The starting design is a helical minibinder of 94 residues: NEEEEEEIKRLEKRFKKVMKQARKVLEENGVSEREIDRIPFMFKLAFRLAESPEEMRRVITNFVKFVKRIIAKRAKKKGGGGDEEEEEEEEEKQ

Its target comes from a carrier domain-containing protein of Verrucomicrobiales: MNVTQTVLEFFDSRGGLPGSTEQEKLACAYLDAKVIDSMGIIDMISHFEDTFGIRFEADDMQSEEFQTVGGLVQVIEKLRAAA

Predicted starting complex, target first:
């Protein structure tokens, strides 16, 4: 399963990301850009944990990587490799 | 929207209080350090994204419910120990 495409599809289903290219979408600071709402973030975390068989820890969610879509992809990939 | 602003401040204070209480209760029930950090932080992110008192109340309510479910599961394991015992409080469903 392609992590990048799965993450992008998640955001597409919720109104999409700003940007015309994949690279621009990956650069989005989605926590600051109001592209996801309060319960949406809980759904997102649960969804990716179930989909990829991972668990986000507090340190992962506090990381700078977690702040952008592309960074989120990298966090997920790291956690998958360690699973 | 003076009323709304005042309610937001009350909800912010309530959330901080609930988080502090939740951490304490989770610790008292033997929940791992990782879960004690992870679960409140998940809801802290959700609360940061809330844009209305209704959303804030929903986050707080769901956080409290989530913590109570963890406590209930821990109480079952704690009481169970490996052998099933009937307790005054609650009978486990088998």
């Amino acid at each position: 399963m392609n992590v990048t495409q799965t993450v992008l599809e998640f955001f597409d289903s919720r109104g999409g990301l700003p940007g015309s290219t994949e690279q621009e979408k990956l650069a989005c600071a989605y926590l600051d850009a109001k592209v996801i709402d309060s319960m949406g973030i809980i759904d997102m975390i649960s969804h990716f944990e179930d989909t990829f068989g991972i668990r986000f820890e507090a340190d992962d969610m506090q990381s700078e990587e977690f702040q952008t879509v592309g960074g989120l992809v990298q966090v997920i990939e790291k956690l998958r490799a360690a699973a | 929207n003076e009323e709304e602003e005042e309610e937001i401040k009350r909800l912010e204070k309530r959330f901080k209080k609930v988080m502090k209480q939740a951490r304490k209760v989770l610790e008292e029930n033997g929940v791992s350090e990782r879960e004690i950090d992870r679960i409140p932080f998940m809801f802290k992110l959700a609360f940061r994204l809330a844009e209305s008192p209704e959303e804030m109340r929903r986050v707080i309510t769901n956080f409290v419910k989530f913590v109570k479910r963890i406590i209930a599961k821990r109480a079952k394991k704690k009481g169970g120990g490996g052998d099933e015992e009937e307790e005054e409080e609650e009978e486990e469903k088998q």

The binder's second helix lays F41, M42, F43, L45, A46 and L49 across a largely hydrophobic patch that includes target I41, I42, I45 and M61. Around it, binder E35, R38 and E51 form salt bridges with target R55, E49 and K34, respectively.

All structures here, and all gains, losses and ties, are computed rather than measured. Each variant is compared with the parent sequence, the best design so far. Residues belong to the binder unless marked as the target's.

The first variant changes R to Y at position 48 and V to F at position 59. R48 has no lasting contact, while V59 grazes target S38 and M39. The binder is predicted to greatly underperform the parent sequence. No reliable pose emerges, so crowding by the phenyl ring is only a guess.

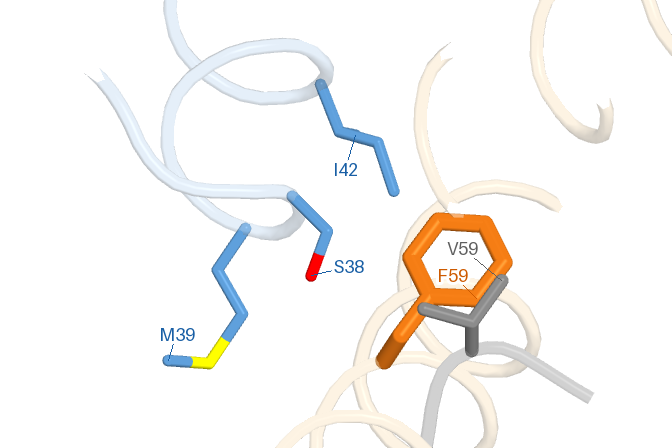
V to F at position 59, with the old side chain gray, the new one orange, and target S38, M39 and I42 blue. The close-ups each come from a single predicted structure, whose polar contacts are dashed; only those that persist from model to model count as bonds in the text.

Next come L to N at position 49 and V to H at position 59. L49 rests against target D37, S38 and I41. The modelled complex seems far more loosely bound. Its arrangement is uncertain, but polar groups may be costly to bury at these hydrophobic positions.

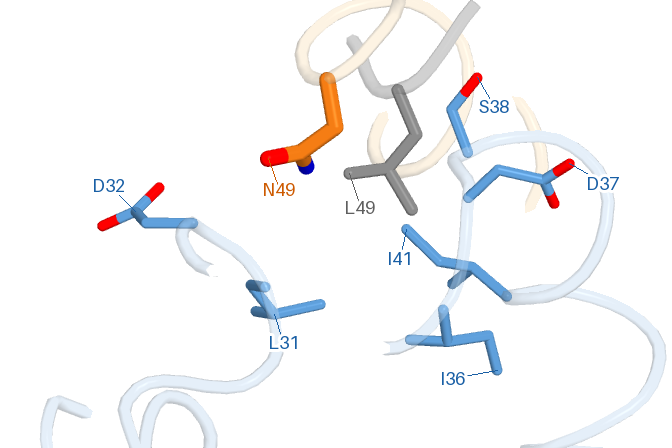
L to N at position 49, near target D37, S38 and I41.

The binder is altered by F to Y at position 41 and L to F at position 45. F41 touches target M61 and Q62, and L45 touches target I41. The predicted grip loosens. Y41 adds target A58 and F45 adds target L31 and F66, but R38 loses its hydrogen bond to the backbone of target F56. Extra bulk may shift the helix.

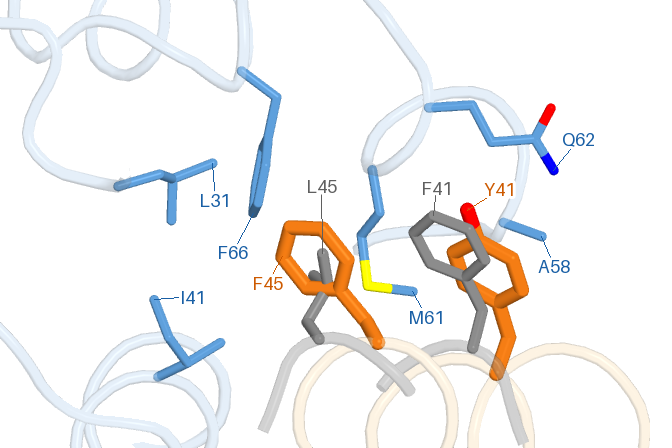
F to Y at position 41 and L to F at position 45, near target I41, M61 and F66.

Another variant combines N to R at position 62, E to D at position 92 and K to N at position 93. Of these, only N62 touches the target, at M39. The binder is predicted to outperform the parent sequence and replaces it. R62 reaches target I42 and forms a salt bridge with target D43. That pairing is the likeliest cause, though the mutation is not tested alone.

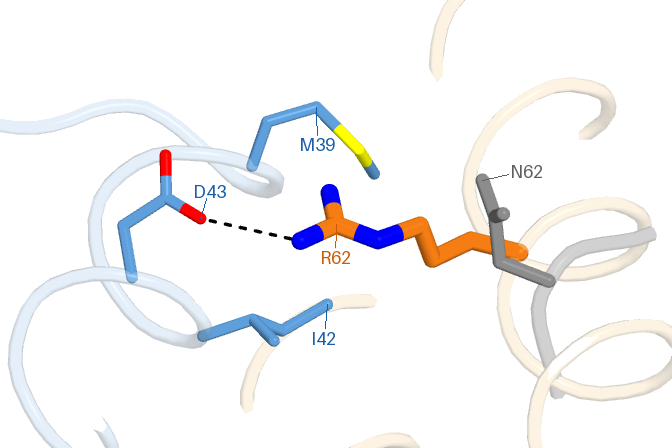
N to R at position 62, near target M39, I42 and D43.

Now take R to K at position 38 and V to W at position 59. R38 pairs with target E49 and lies along target R55 and F56, while V59 now meets target M39. The modelled complex seems much looser, with no dependable pose. Lysine preserves the charge, so arginine's flat, hydrogen-bonding tip may matter, or tryptophan may not fit.

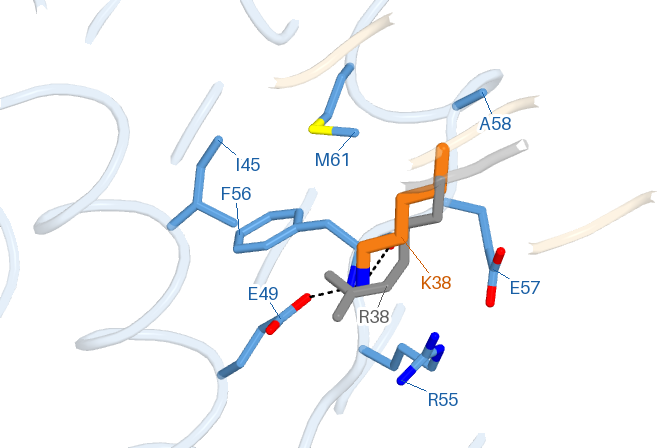
R to K at position 38, near target E49, R55 and F56.

Mutating R to Y at positions 34 and 38 replaces the partners of target E57 and E49, respectively. The predicted grip weakens sharply. The binder cannot be placed reliably, plausibly because neutral rings cannot replace those salt bridges.

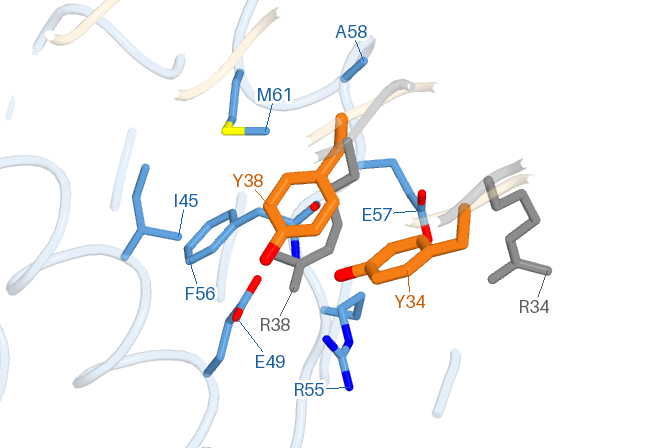
R to Y at positions 34 and 38, laid onto the parent's pose near target E49 and E57.

Consider R to Q at position 38 with E to R at position 55. R38 bridges to target E49, and E55 skims target S38. The binder is predicted to fall far short of the parent sequence. No trustworthy pose shows why, though losing R38 is again a suspect.

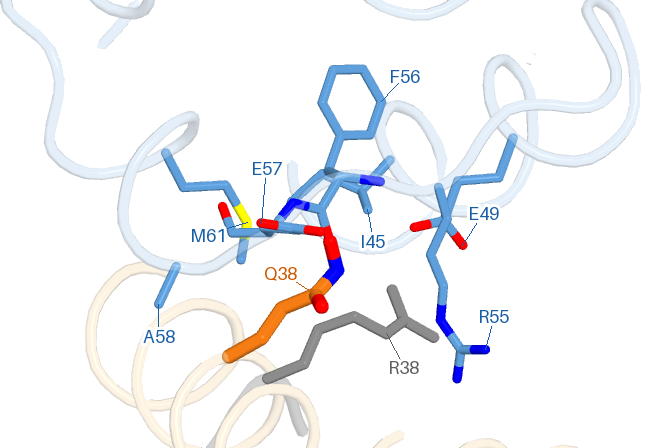
R to Q at position 38, near target E49 and R55.

F to Y at position 41 returns, with R to K at position 48. F41 touches target A58, M61 and Q62, while R48 has no steady partner. The modelled complex seems about as tightly bound, and the parent sequence stays. Y41 keeps the same neighbours, suggesting that F45 was the liability in the earlier pair.

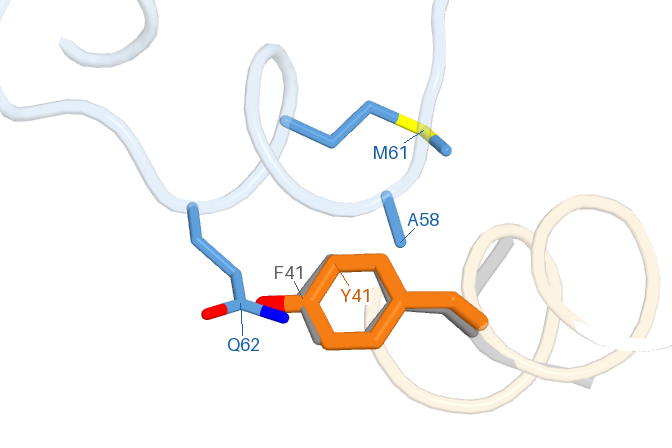
F to Y at position 41, near target A58, M61 and Q62.

The next mutations are D to L at position 37, which brushes target A58, and R to D at position 38, the partner of target E49. The computed grip loosens. D38 touches target E57 and hydrogen-bonds to the backbone of target A58, but the salt bridges to target E49 and K34 disappear, along with some hydrophobic packing. The new contacts apparently cannot compensate.

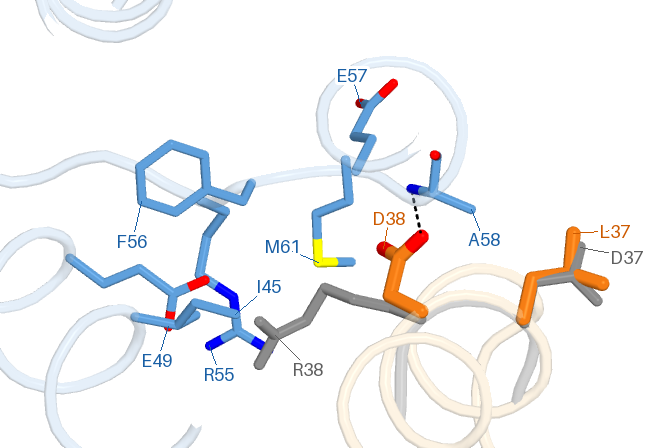
D to L at position 37 and R to D at position 38, near target E49, E57 and A58.

Another variant joins F to T at position 41 with L to Y at position 49. F41 lies on target A58, M61 and Q62, and L49 on target L31, S38 and I41. The binder is predicted to far outperform the parent sequence, and both mutations carry forward. T41 keeps its neighbours, while Y49 retains target L31 and I41 and hydrogen-bonds to target D32. L45 also gains target F66. Tyrosine seems suited to this border between hydrophobic and polar surface, although either mutation may contribute.

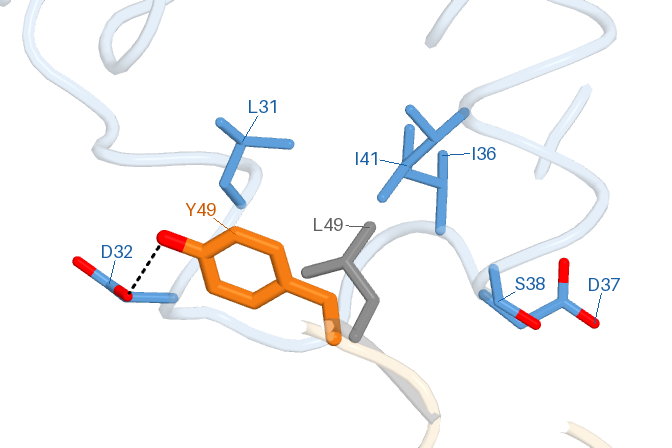
L to Y at position 49, near target L31, D32 and I41.

Next are R to E at position 38 and V to I at position 59, whose partners include target E49 and M39, respectively. The modelled complex seems far more loosely bound. E38 pairs with target R55 instead, and I59 only grazes target S38 and M39. The new salt bridge may be a poor substitute, or even isoleucine may be too large.

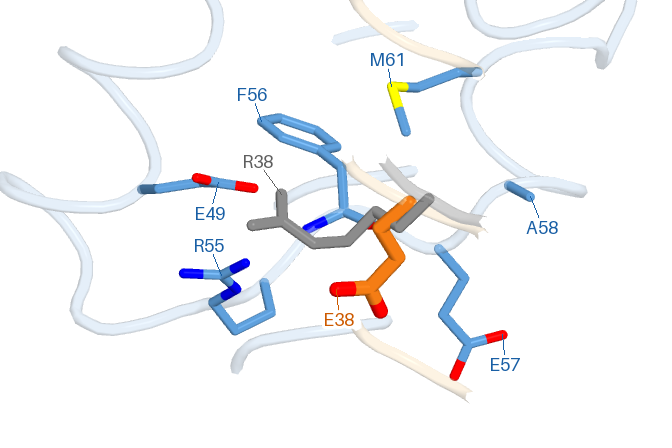
R to E at position 38, near target E49, R55 and E57.

The binder then receives R to A at position 34, A to L at position 50 and E to K at position 55. R34 leans on target E57, A50 brushes target S38, and E55 sits near the like-charged target D37. The predicted grip slackens greatly. The new residues hardly touch the target, and R38 loses its packing against target F56 and E57, perhaps because R34 supported that edge.

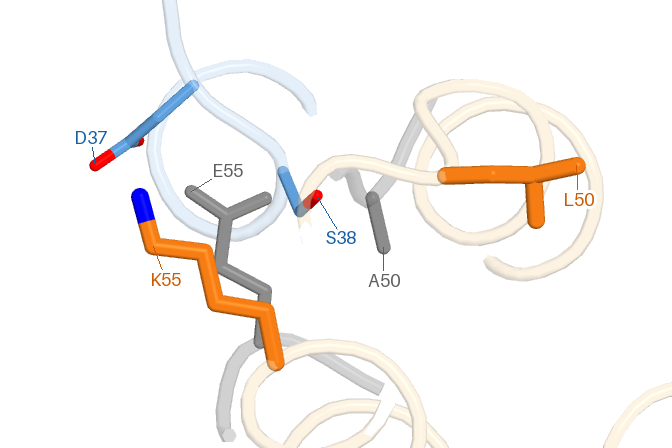
A to L at position 50 and E to K at position 55, near target D37 and S38.

Now consider P to Q at position 40 and F to Y at position 43. P40 has no steady contact, and F43 rests on target I42. The binder is predicted to outperform the parent sequence and succeeds it. Neither residue gains a partner, so contacts do not explain this. Removing proline, which disrupts backbone hydrogen bonding, may steady the helix.

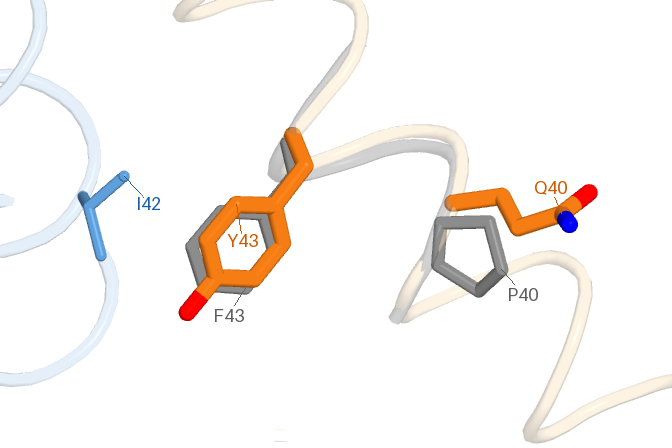
P to Q at position 40 and F to Y at position 43, with target I42.

E to K at position 35 comes with L to N at position 45. E35 pairs with target R55, and L45 nestles against target I41 and F66. The modelled complex seems much more loosely bound. Those contacts vanish, as does the hydrogen bond from Y49 to target D32. N45 bonds to the backbone of target M61, probably too little to offset the losses.

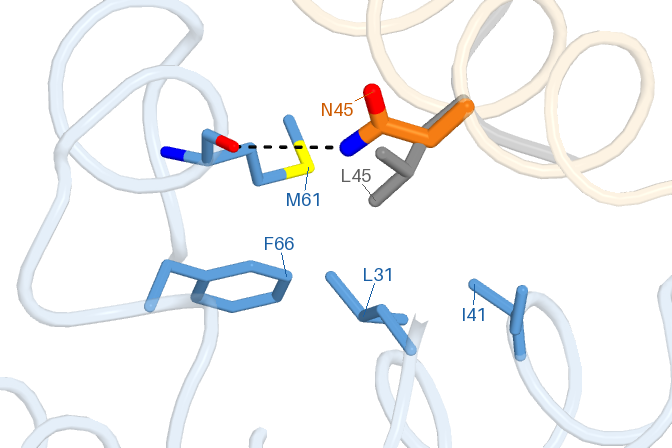
L to N at position 45, near target I41, M61 and F66.

The binder is altered by V to A at position 25, which has no steady contact, and E to Q at position 55, beside target D37. The predicted grip is essentially unchanged, and the parent sequence stays. Q55 skims target D37 and S38, suggesting that the repulsion it removes was minor.

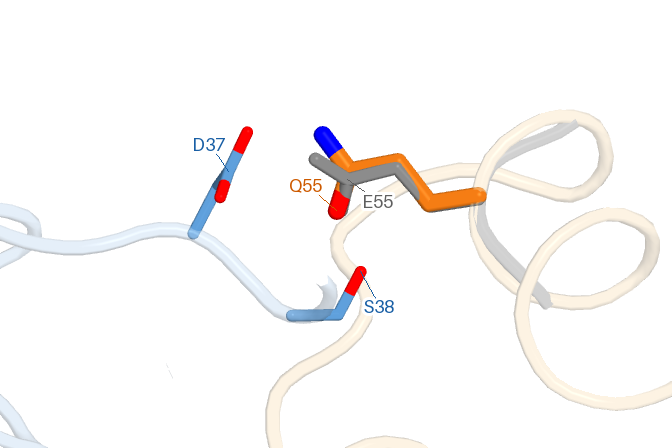
E to Q at position 55, near target D37 and S38.

Another variant combines Y to W at position 43, Y to R at position 49 and E to K at position 55. Y43 touches target I42, Y49 bonds to target D32, and E55 neighbours target D37. The binder is predicted to underperform the parent sequence. W43 adds target M39, but R49 does not pair with target D32, and L45 leaves target I41 and F66. Disturbed central packing may be responsible.

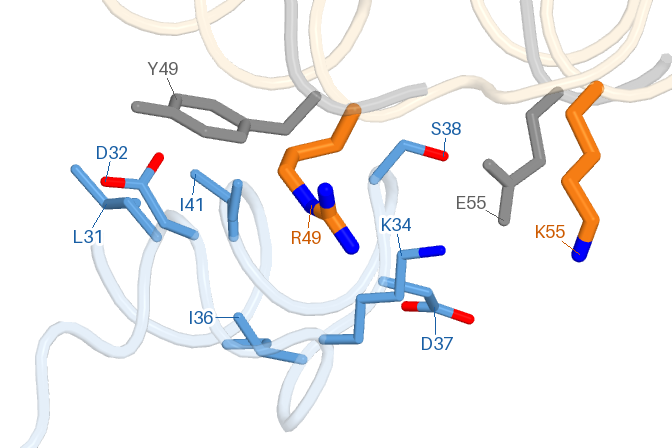
Y to R at position 49 and E to K at position 55, near target D32, D37 and I41.

E to P at position 88 and E to D at position 90 change fourth-helix residues without lasting target contacts. The modelled complex seems about as tightly bound, and neither mutation is kept. Both positions remain outside the interface, which probably explains the tie.

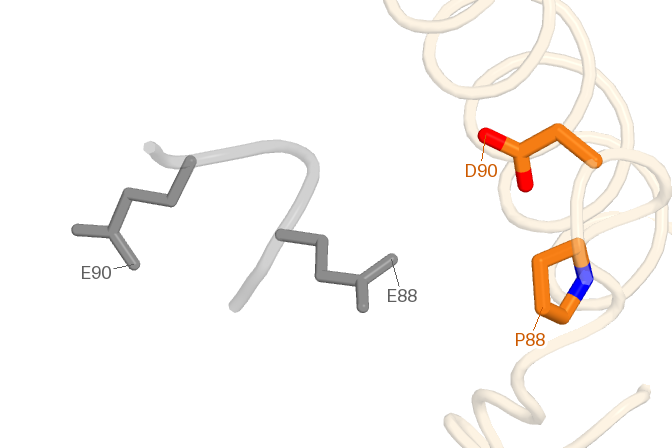
E to P at position 88 and E to D at position 90, with the old binder laid onto the new pose and no target residue nearby.

The best design carries Q40, T41, Y43, Y49, R62, D92 and N93, and is predicted to bind far better than the start, with a confidently modelled interface: NEEEEEEIKRLEKRFKKVMKQARKVLEENGVSEREIDRIQTMYKLAFRYAESPEEMRRVITRFVKFVKRIIAKRAKKKGGGGDEEEEEEEEDNQ

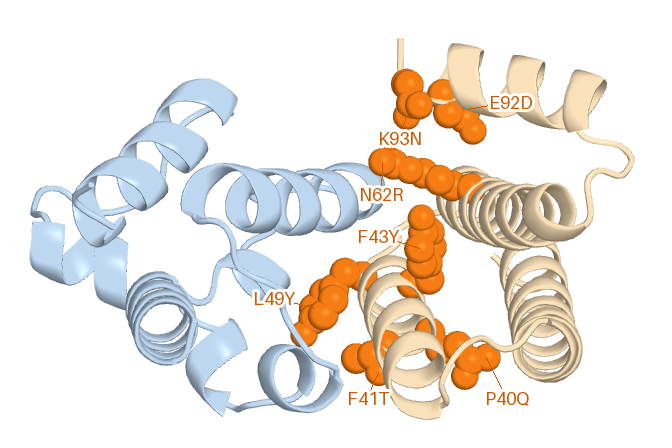
The final complex, with the target pale blue, the binder pale orange and the mutated side chains as orange spheres.

For this target, the predictions favor a proline-free helix presenting hydrophobic M42, L45 and A46 to the patch around target I41, I42 and M61. Position 43 accepts tyrosine against target I42, while threonine suffices at position 41. At the margins, they favor side chains that combine packing with a polar bond: Y49 with target D32, R62 with target D43, and R38 with target E49. R34, E35 and E51 supply complementary charges for target E57, R55 and K34.

The predictions disfavor replacing R38, enlarging V59, putting an aromatic or polar residue at position 45, or making position 55 positive. Each of these warnings rests on combined mutations, so the blame for any one remains an inference.